Side-chain replacements in a nanobody against alkylmercury lyase

This site on alkylmercury lyase from Sinomonas posed a problem of mixed chemistry. Leucines, a phenylalanine and a histidine lay among polar and charged groups, spread over strands, loops and a helix. A binder had to cover the greasy parts while compensating any polar groups it took out of water. Nothing was tested at the bench: all structures and outcomes were computed.

Target sequence: MRFPPTIHVLYIEDCPNWEGALRLARDAAWSAGAAEVDVLATEVSTPQQAAQLGFAGSPTILVAGRDPFPGVRSPALKCRVFQTSGGPSGLPDRGQLVQAIRTAIAA

Starting nanobody: EVQLVESGGGLVQAGGSLRLSCAASGSTSGFLITGWYRQAPGKQRVVVASIIGENVTTYSNSVKGRFTISRDNAKNTVYLQMNSLKPEDTAVYYCWLFRTGDGDYWGQGTQVTVSS

Modelled complex:
Amino acid sequence: MRFPPTIHVLYIEDCPNWEGALRLARDAAWSAGAAEVDVLATEVSTPQQAAQLGFAGSPTILVAGRDPFPGVRSPALKCRVFQTSGGPSGLPDRGQLVQAIRTAIAA
Amino acid sequence: EVQLVESGGGLVQAGGSLRLSCAASGSTSGFLITGWYRQAPGKQRVVVASIIGENVTTYSNSVKGRFTISRDNAKNTVYLQMNSLKPEDTAVYYCWLFRTGDGDYWGQGTQVTVSS
Repeated sequence: MRFPPTIHVLYIEDCPNWEGALRLARDAAWSAGAAEVDVLATEVSTPQQAAQLGFAGSPTILVAGRDPFPGVRSPALKCRVFQTSGGPSGLPDRGQLVQAIRTAIAA
Repeated sequence: EVQLVESGGGLVQAGGSLRLSCAASGSTSGFLITGWYRQAPGKQRVVVASIIGENVTTYSNSVKGRFTISRDNAKNTVYLQMNSLKPEDTAVYYCWLFRTGDGDYWGQGTQVTVSS
């Protein structure tokens, strides 16, 4: 038996979507039945940190250490675009994030 | 696989100090964020302090100015220096390590009790 996994939102302050990503991740965790999952924000301030953390642009959302969304990892400190059912967006699909969280807690 | 072992907890009078240690063993290469959570009786576990590398630190507002996190990479050990302790700091303190790819590792916890 172990503690529930964490969700990490990696961000840079200059990109406007990081607070929205936190709200989305918390809402998705609640919807997945995982209200006890901790959602953490981690500011990435150097390319070295970005490379070490597996950053793929701001926001990067790691569920149990893994990015559930396709993308190219890059040490560049840039904003991320997600391909969603409604087209390109600064945030991922909520339903896809809910499913990723469900998969992580079932494991 | 990583194992974390906390030490340094105990009973202390308000205003006193304690130093917690967390030794990491196993496959510790590549871990990026380490820190401390605490869980007070009847409350949710919350983050207290975290450190990236040896010098990028973050603290909860309730402990800023009183607690200091530090890390000795040569020993794979993270420390929490707790000064000016208050009864509300009473909790089980958990060492925590996050590694990209693996997720989270937790220690078994060490009890800190601050009496008035």

Residues are numbered sequentially along each chain, without an antibody scheme. At the start, the binder's CDR3 loop reached target T6, H8, L40, L53, L62, G65 and R66, while CDR1 lay against helical Q52 and L53 of the target. In the binder's framework, Y37 hydrogen-bonded to target D38, and R45, Y94 and W106 gathered around target F3. Each step was made on, and compared with, the baseline, meaning the best design so far.

Step 1. D104G removed a CDR3 aspartate that rested against target T6 and hydrogen-bonded to both its backbone and its side chain. The replacement was predicted to weaken binding. The variant could not be placed reliably, probably because glycine has no carboxylate to make those bonds.

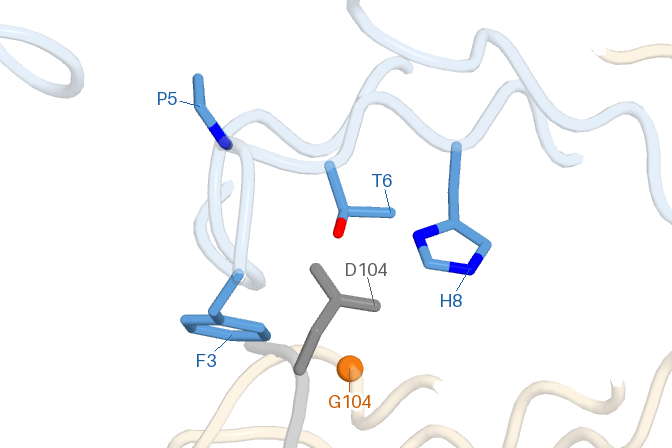
D104G near target F3, P5, T6 and H8, with the old side chain gray, the new one orange and target residues blue. Throughout, dashed lines are the polar contacts of just the one model drawn; a bond that most other predictions lack is treated as absent in the text.

Step 2. W96Y changed the CDR3 tryptophan that lay against target strand residues H8 and L40. The result was inferior by the score. No dependable binding geometry emerged; tyrosine's smaller, more polar ring may have covered this patch less well than the indole.

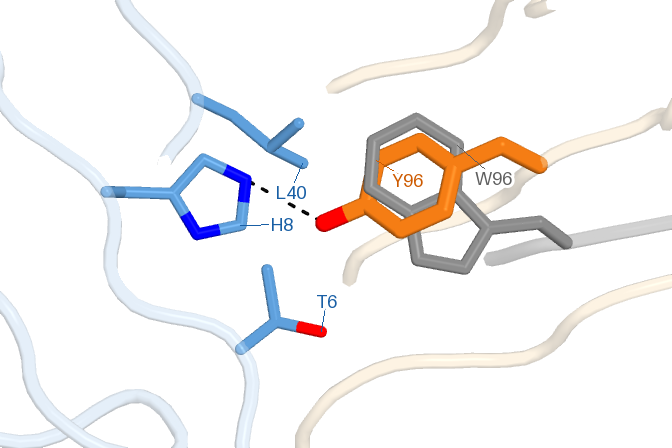
W96Y beside target T6, H8 and L40.

Step 3. F98S put serine in place of the CDR3 phenylalanine nestled against target H8, L62 and G65. This was a predicted loss. The new contacts were uncertain, but a short, polar side chain would be expected to leave that surface uncovered.

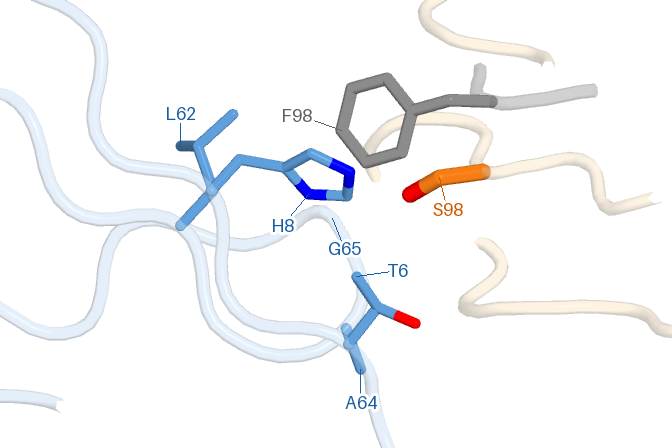
F98S with target H8, L62 and G65.

Step 4. F98I/G103R replaced the same ring, along with a CDR3 glycine that only grazed target A64 and G65. The pair was predicted to be harmful. The complex had no trustworthy arrangement. Branched isoleucine may have fitted poorly, or arginine may have crowded the loop, and the two effects could not be separated.

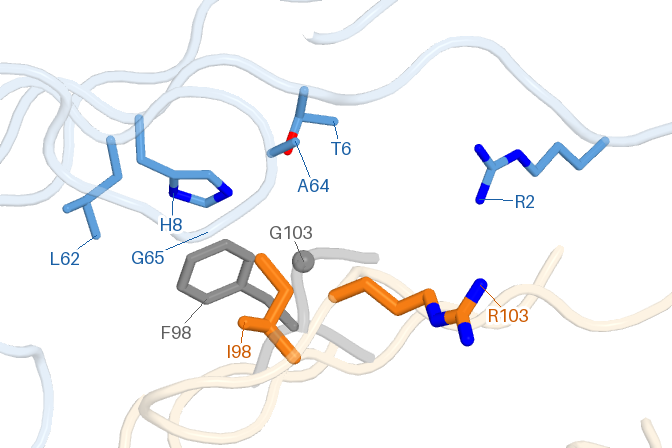
F98I/G103R laid onto the earlier design's pose, near target H8, L62, A64 and G65.

Step 5. F98H offered a different ring to target H8, L62 and G65. By the score, it was inferior to the baseline. Its placement was unresolved. Histidine is flat but smaller and more polar than phenylalanine, which suggested that aromatic character alone was not enough.

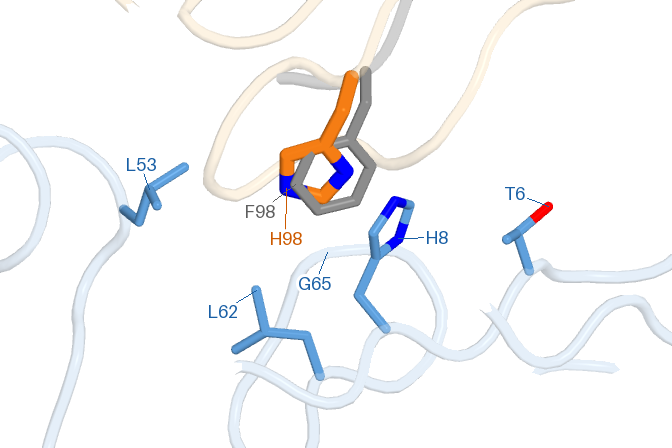
F98H facing target H8, L62 and G65.

Step 6. I52P/D102E altered two marginal contacts: the CDR2 isoleucine brushed target T42 and Q49, and the CDR3 aspartate brushed target A64. Together they gave a predicted gain, and both entered the baseline. Binder P52 now sat against target T42, while E102 still only skimmed target A64. Proline's compact ring may have fitted more closely or stiffened CDR2, but neither replacement was tried alone, so neither could take the credit.

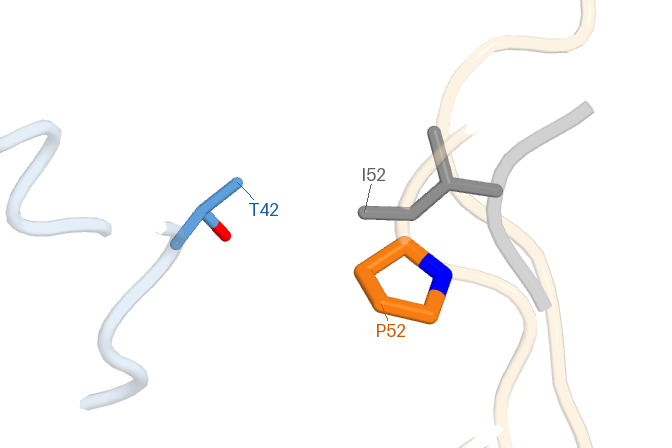
I52P beside target T42, with the old binder laid onto the new pose.

Step 7. T100I replaced a CDR3 threonine that leaned on target L53 and hydrogen-bonded to its backbone. Binding was predicted to weaken greatly. No reliable contacts could be read. Isoleucine keeps threonine's branching but is larger and lacks the hydroxyl, so a lost hydrogen bond or crowding was the likely cause.

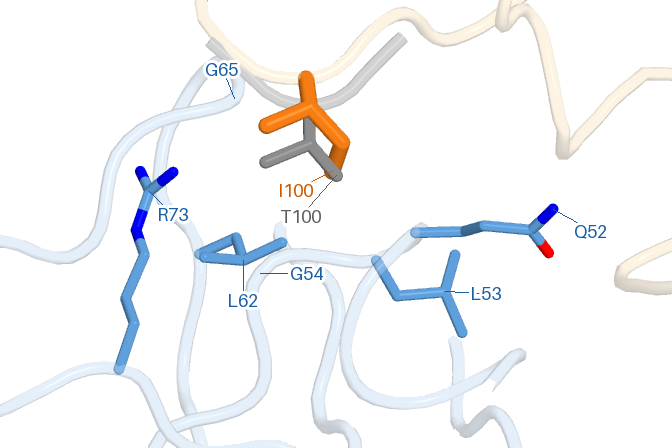
T100I near target Q52, L53 and G54.

Step 8. G101L added a side chain to the CDR3 glycine whose backbone hydrogen-bonded to the backbone of target G65 and to target R66. A large predicted loss followed. The binder's position became uncertain, perhaps because a greasy leucine suited this polar, arginine-bearing loop of the target poorly.

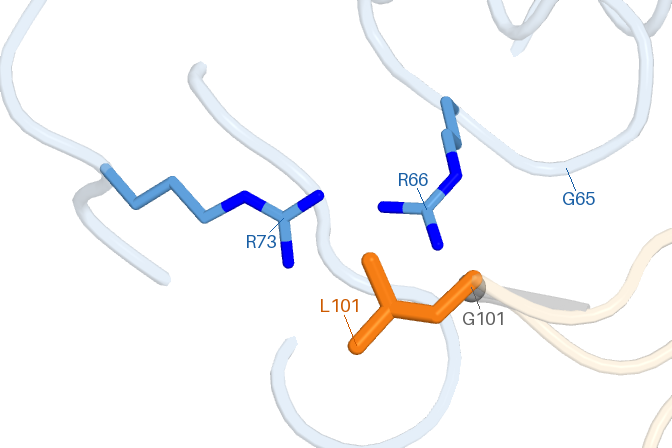
G101L with target G65, R66 and R73.

Step 9. T100L/G103F exchanged the threonine bonded to the backbone of target L53 and the glycine at the edge of target A64 and G65. The variant was far inferior by the score, and it found no convincing orientation. Leucine, like isoleucine, could not supply the hydroxyl, although the bulky phenylalanine may also have contributed.

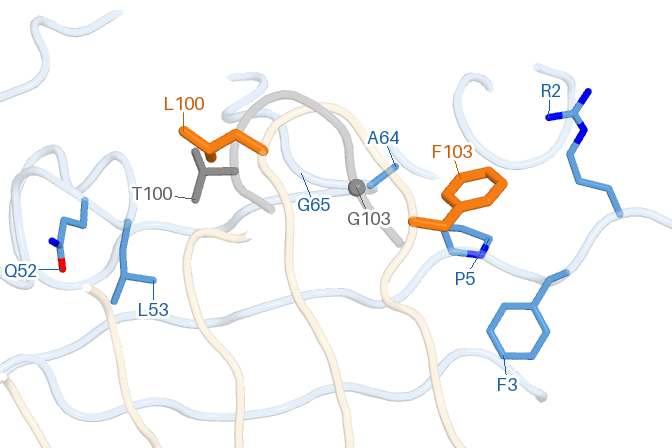
T100L/G103F near target Q52, L53, A64 and G65.

Step 10. W96Y, now on the baseline carrying I52P/D102E, again removed the indole from target H8 and L40. It was predicted to be very harmful. The interface was once more undefined, consistent with a need for the broader ring in both backgrounds.

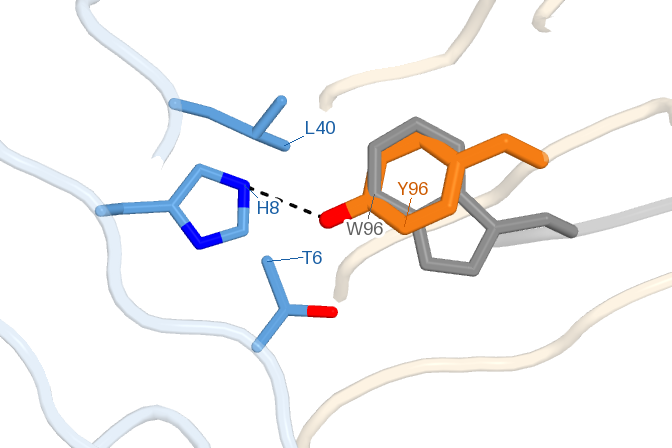
W96Y among target T6, H8 and L40.

Step 11. F98I/G103A took the phenyl ring away from target H8, L62 and G65 and added a methyl group where glycine had grazed target A64 and G65. The predicted loss was large. No firm picture of the complex resulted. Given the single replacements at binder position 98, the missing ring was a plausible cause, though even alanine might have strained a glycine turn.

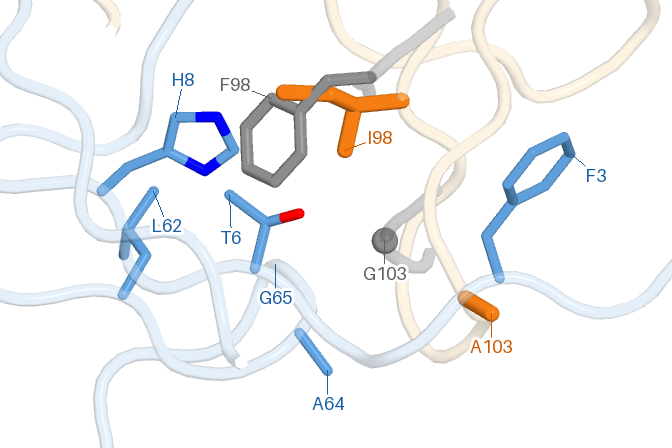
F98I/G103A with target H8, L62, A64 and G65.

Step 12. G101D placed an aspartate at the glycine whose main chain bonded to target G65 and R66. It was predicted to strengthen binding and was carried forward. Binder D101 kept both hydrogen bonds and added a salt bridge to target R73, while binder W96 gained contact with target T6. Glycine was therefore not required here. The contrast with leucine suggested that a short, negative side chain suited the nearby positive charge.

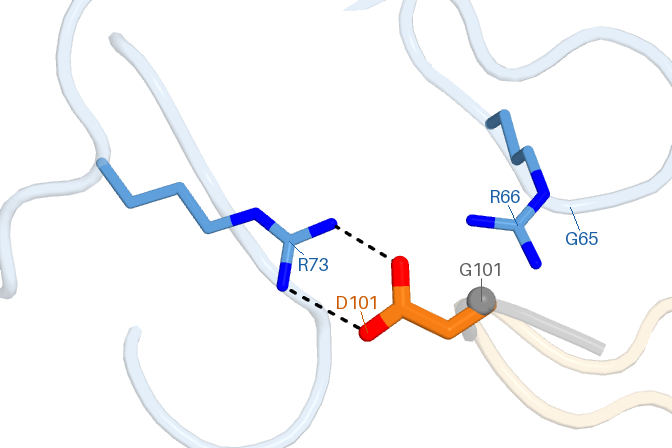
G101D with target G65, R66 and R73.

Step 13. E54D shortened, by one methylene, a CDR2 glutamate that made only glancing contact with target Q49. The change was predicted to be strongly harmful. Binder D54 had no persistent partner on the target. Losing so faint a contact did not explain so large an effect.

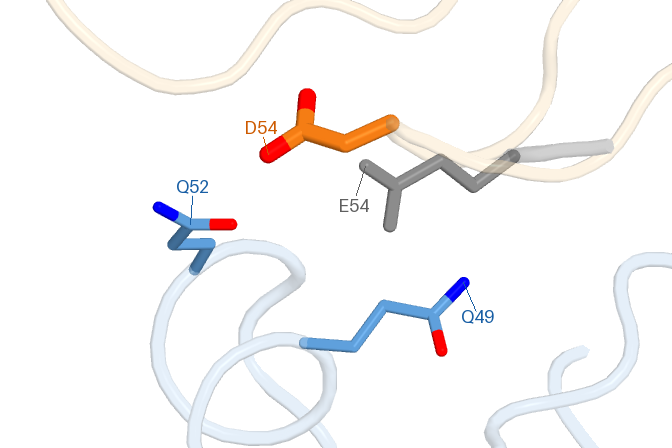
E54D near target Q49 and Q52.

Step 14. L32T put a smaller, polar residue in place of the CDR1 leucine lying against target Q52 and L53. The variant was superior by the score and became the baseline. Binder T32 made no lasting contact, but its neighbour F31 took over the packing against target Q52 and L53. The backbone of binder P52 gained a hydrogen bond to target Q49, and binder I33 lost a contact with target H8. The benefit seemed indirect, perhaps arising as the loops resettled against the helix.

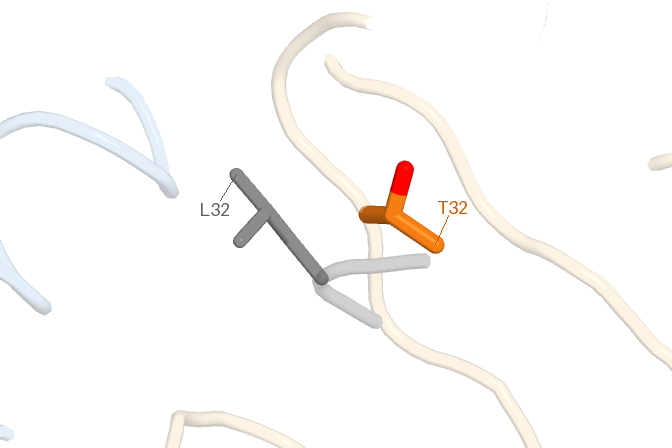
L32T with the old binder laid onto the new pose and no target residue close enough to be drawn.

Step 15. G53A/F98K changed a CDR2 glycine that lightly touched target Q49, and the phenylalanine covering target H8, L62 and G65. The pair produced a large predicted loss. The mode of binding was left in doubt. Burying lysine's charge beside target L62 would probably be costly, but the alanine's share was unknown.

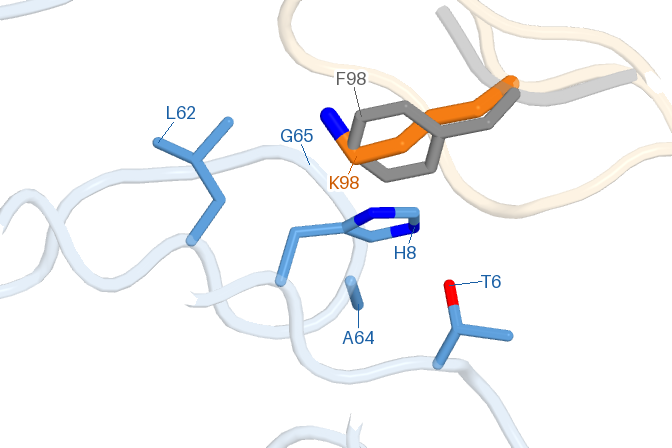
F98K laid onto the earlier design's pose, near target H8, L62 and G65.

Step 16. E54D was repeated on the baseline carrying L32T, where the glutamate no longer held any stable contact with the target. It was inferior by the score. Aspartate made none either, so the contacts again offered no explanation. An effect on the shape of CDR2 was one possibility.

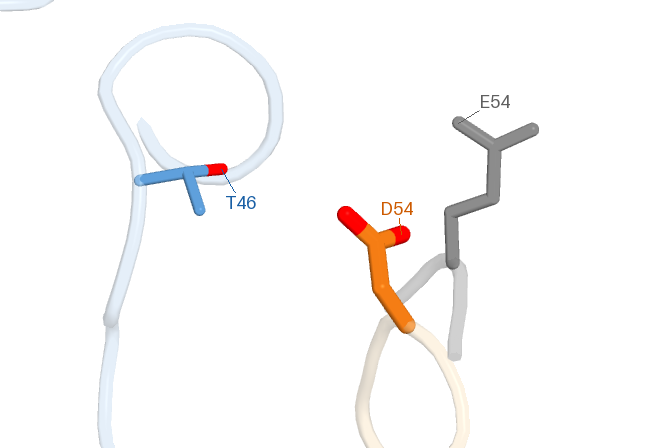
E54D near target T46.

Step 17. D104G, made on the current baseline, again removed the aspartate bonded to the backbone and side chain of target T6. This was predicted to weaken binding sharply. The binder could not be positioned with confidence, suggesting that the contacts gained elsewhere did not substitute for this polar anchor.

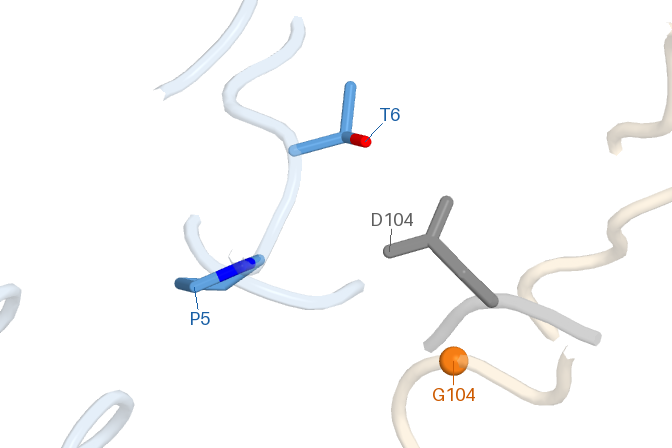
D104G beside target P5 and T6.

The best design overall came from step 14 and carried L32T/I52P/G101D/D102E. It was far superior to the start by the score, although its interface was predicted with only moderate confidence.

Final nanobody: EVQLVESGGGLVQAGGSLRLSCAASGSTSGFTITGWYRQAPGKQRVVVASIPGENVTTYSNSVKGRFTISRDNAKNTVYLQMNSLKPEDTAVYYCWLFRTDEGDYWGQGTQVTVSS

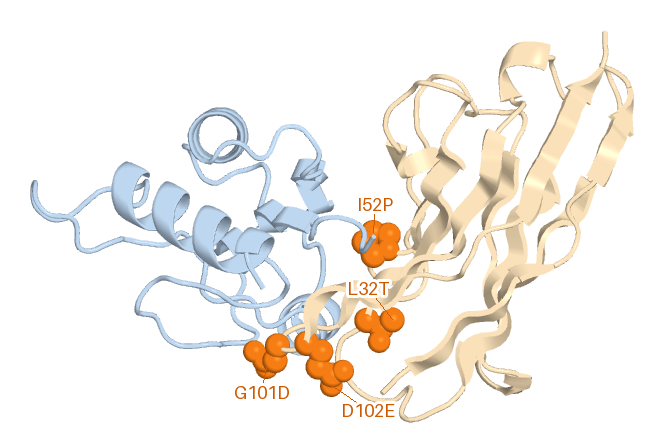
The whole final complex, with the target pale blue, the binder pale orange and the side chains that differ from the start as orange spheres.

The predictions favored a CDR3 that paired broad hydrophobic rings with short polar side chains. Binder W96 covered target T6, H8 and L40, and binder F98 covered target H8, L62 and G65. Around them, binder T100 hydrogen-bonded to the backbone of target L53, D104 held target T6, and D101 paired with target R73 while keeping its backbone bonds to target G65 and R66.

At the target helix, the predictions favored threonine over leucine at binder position 32, with binder F31 and I33 doing the packing. Binder P52 and E102 were supported only as a pair. The framework contacts with target F3 and D38 persisted but were never varied.

The predictions argued against smaller or more polar rings at binder positions 96 and 98, non-aromatic residues at 98, larger aliphatic residues at 100, leucine at 101, glycine at 104 and, for unclear reasons, aspartate at 54. Binder G103 was changed only alongside other residues, always with a predicted loss, so keeping it was the cautious choice.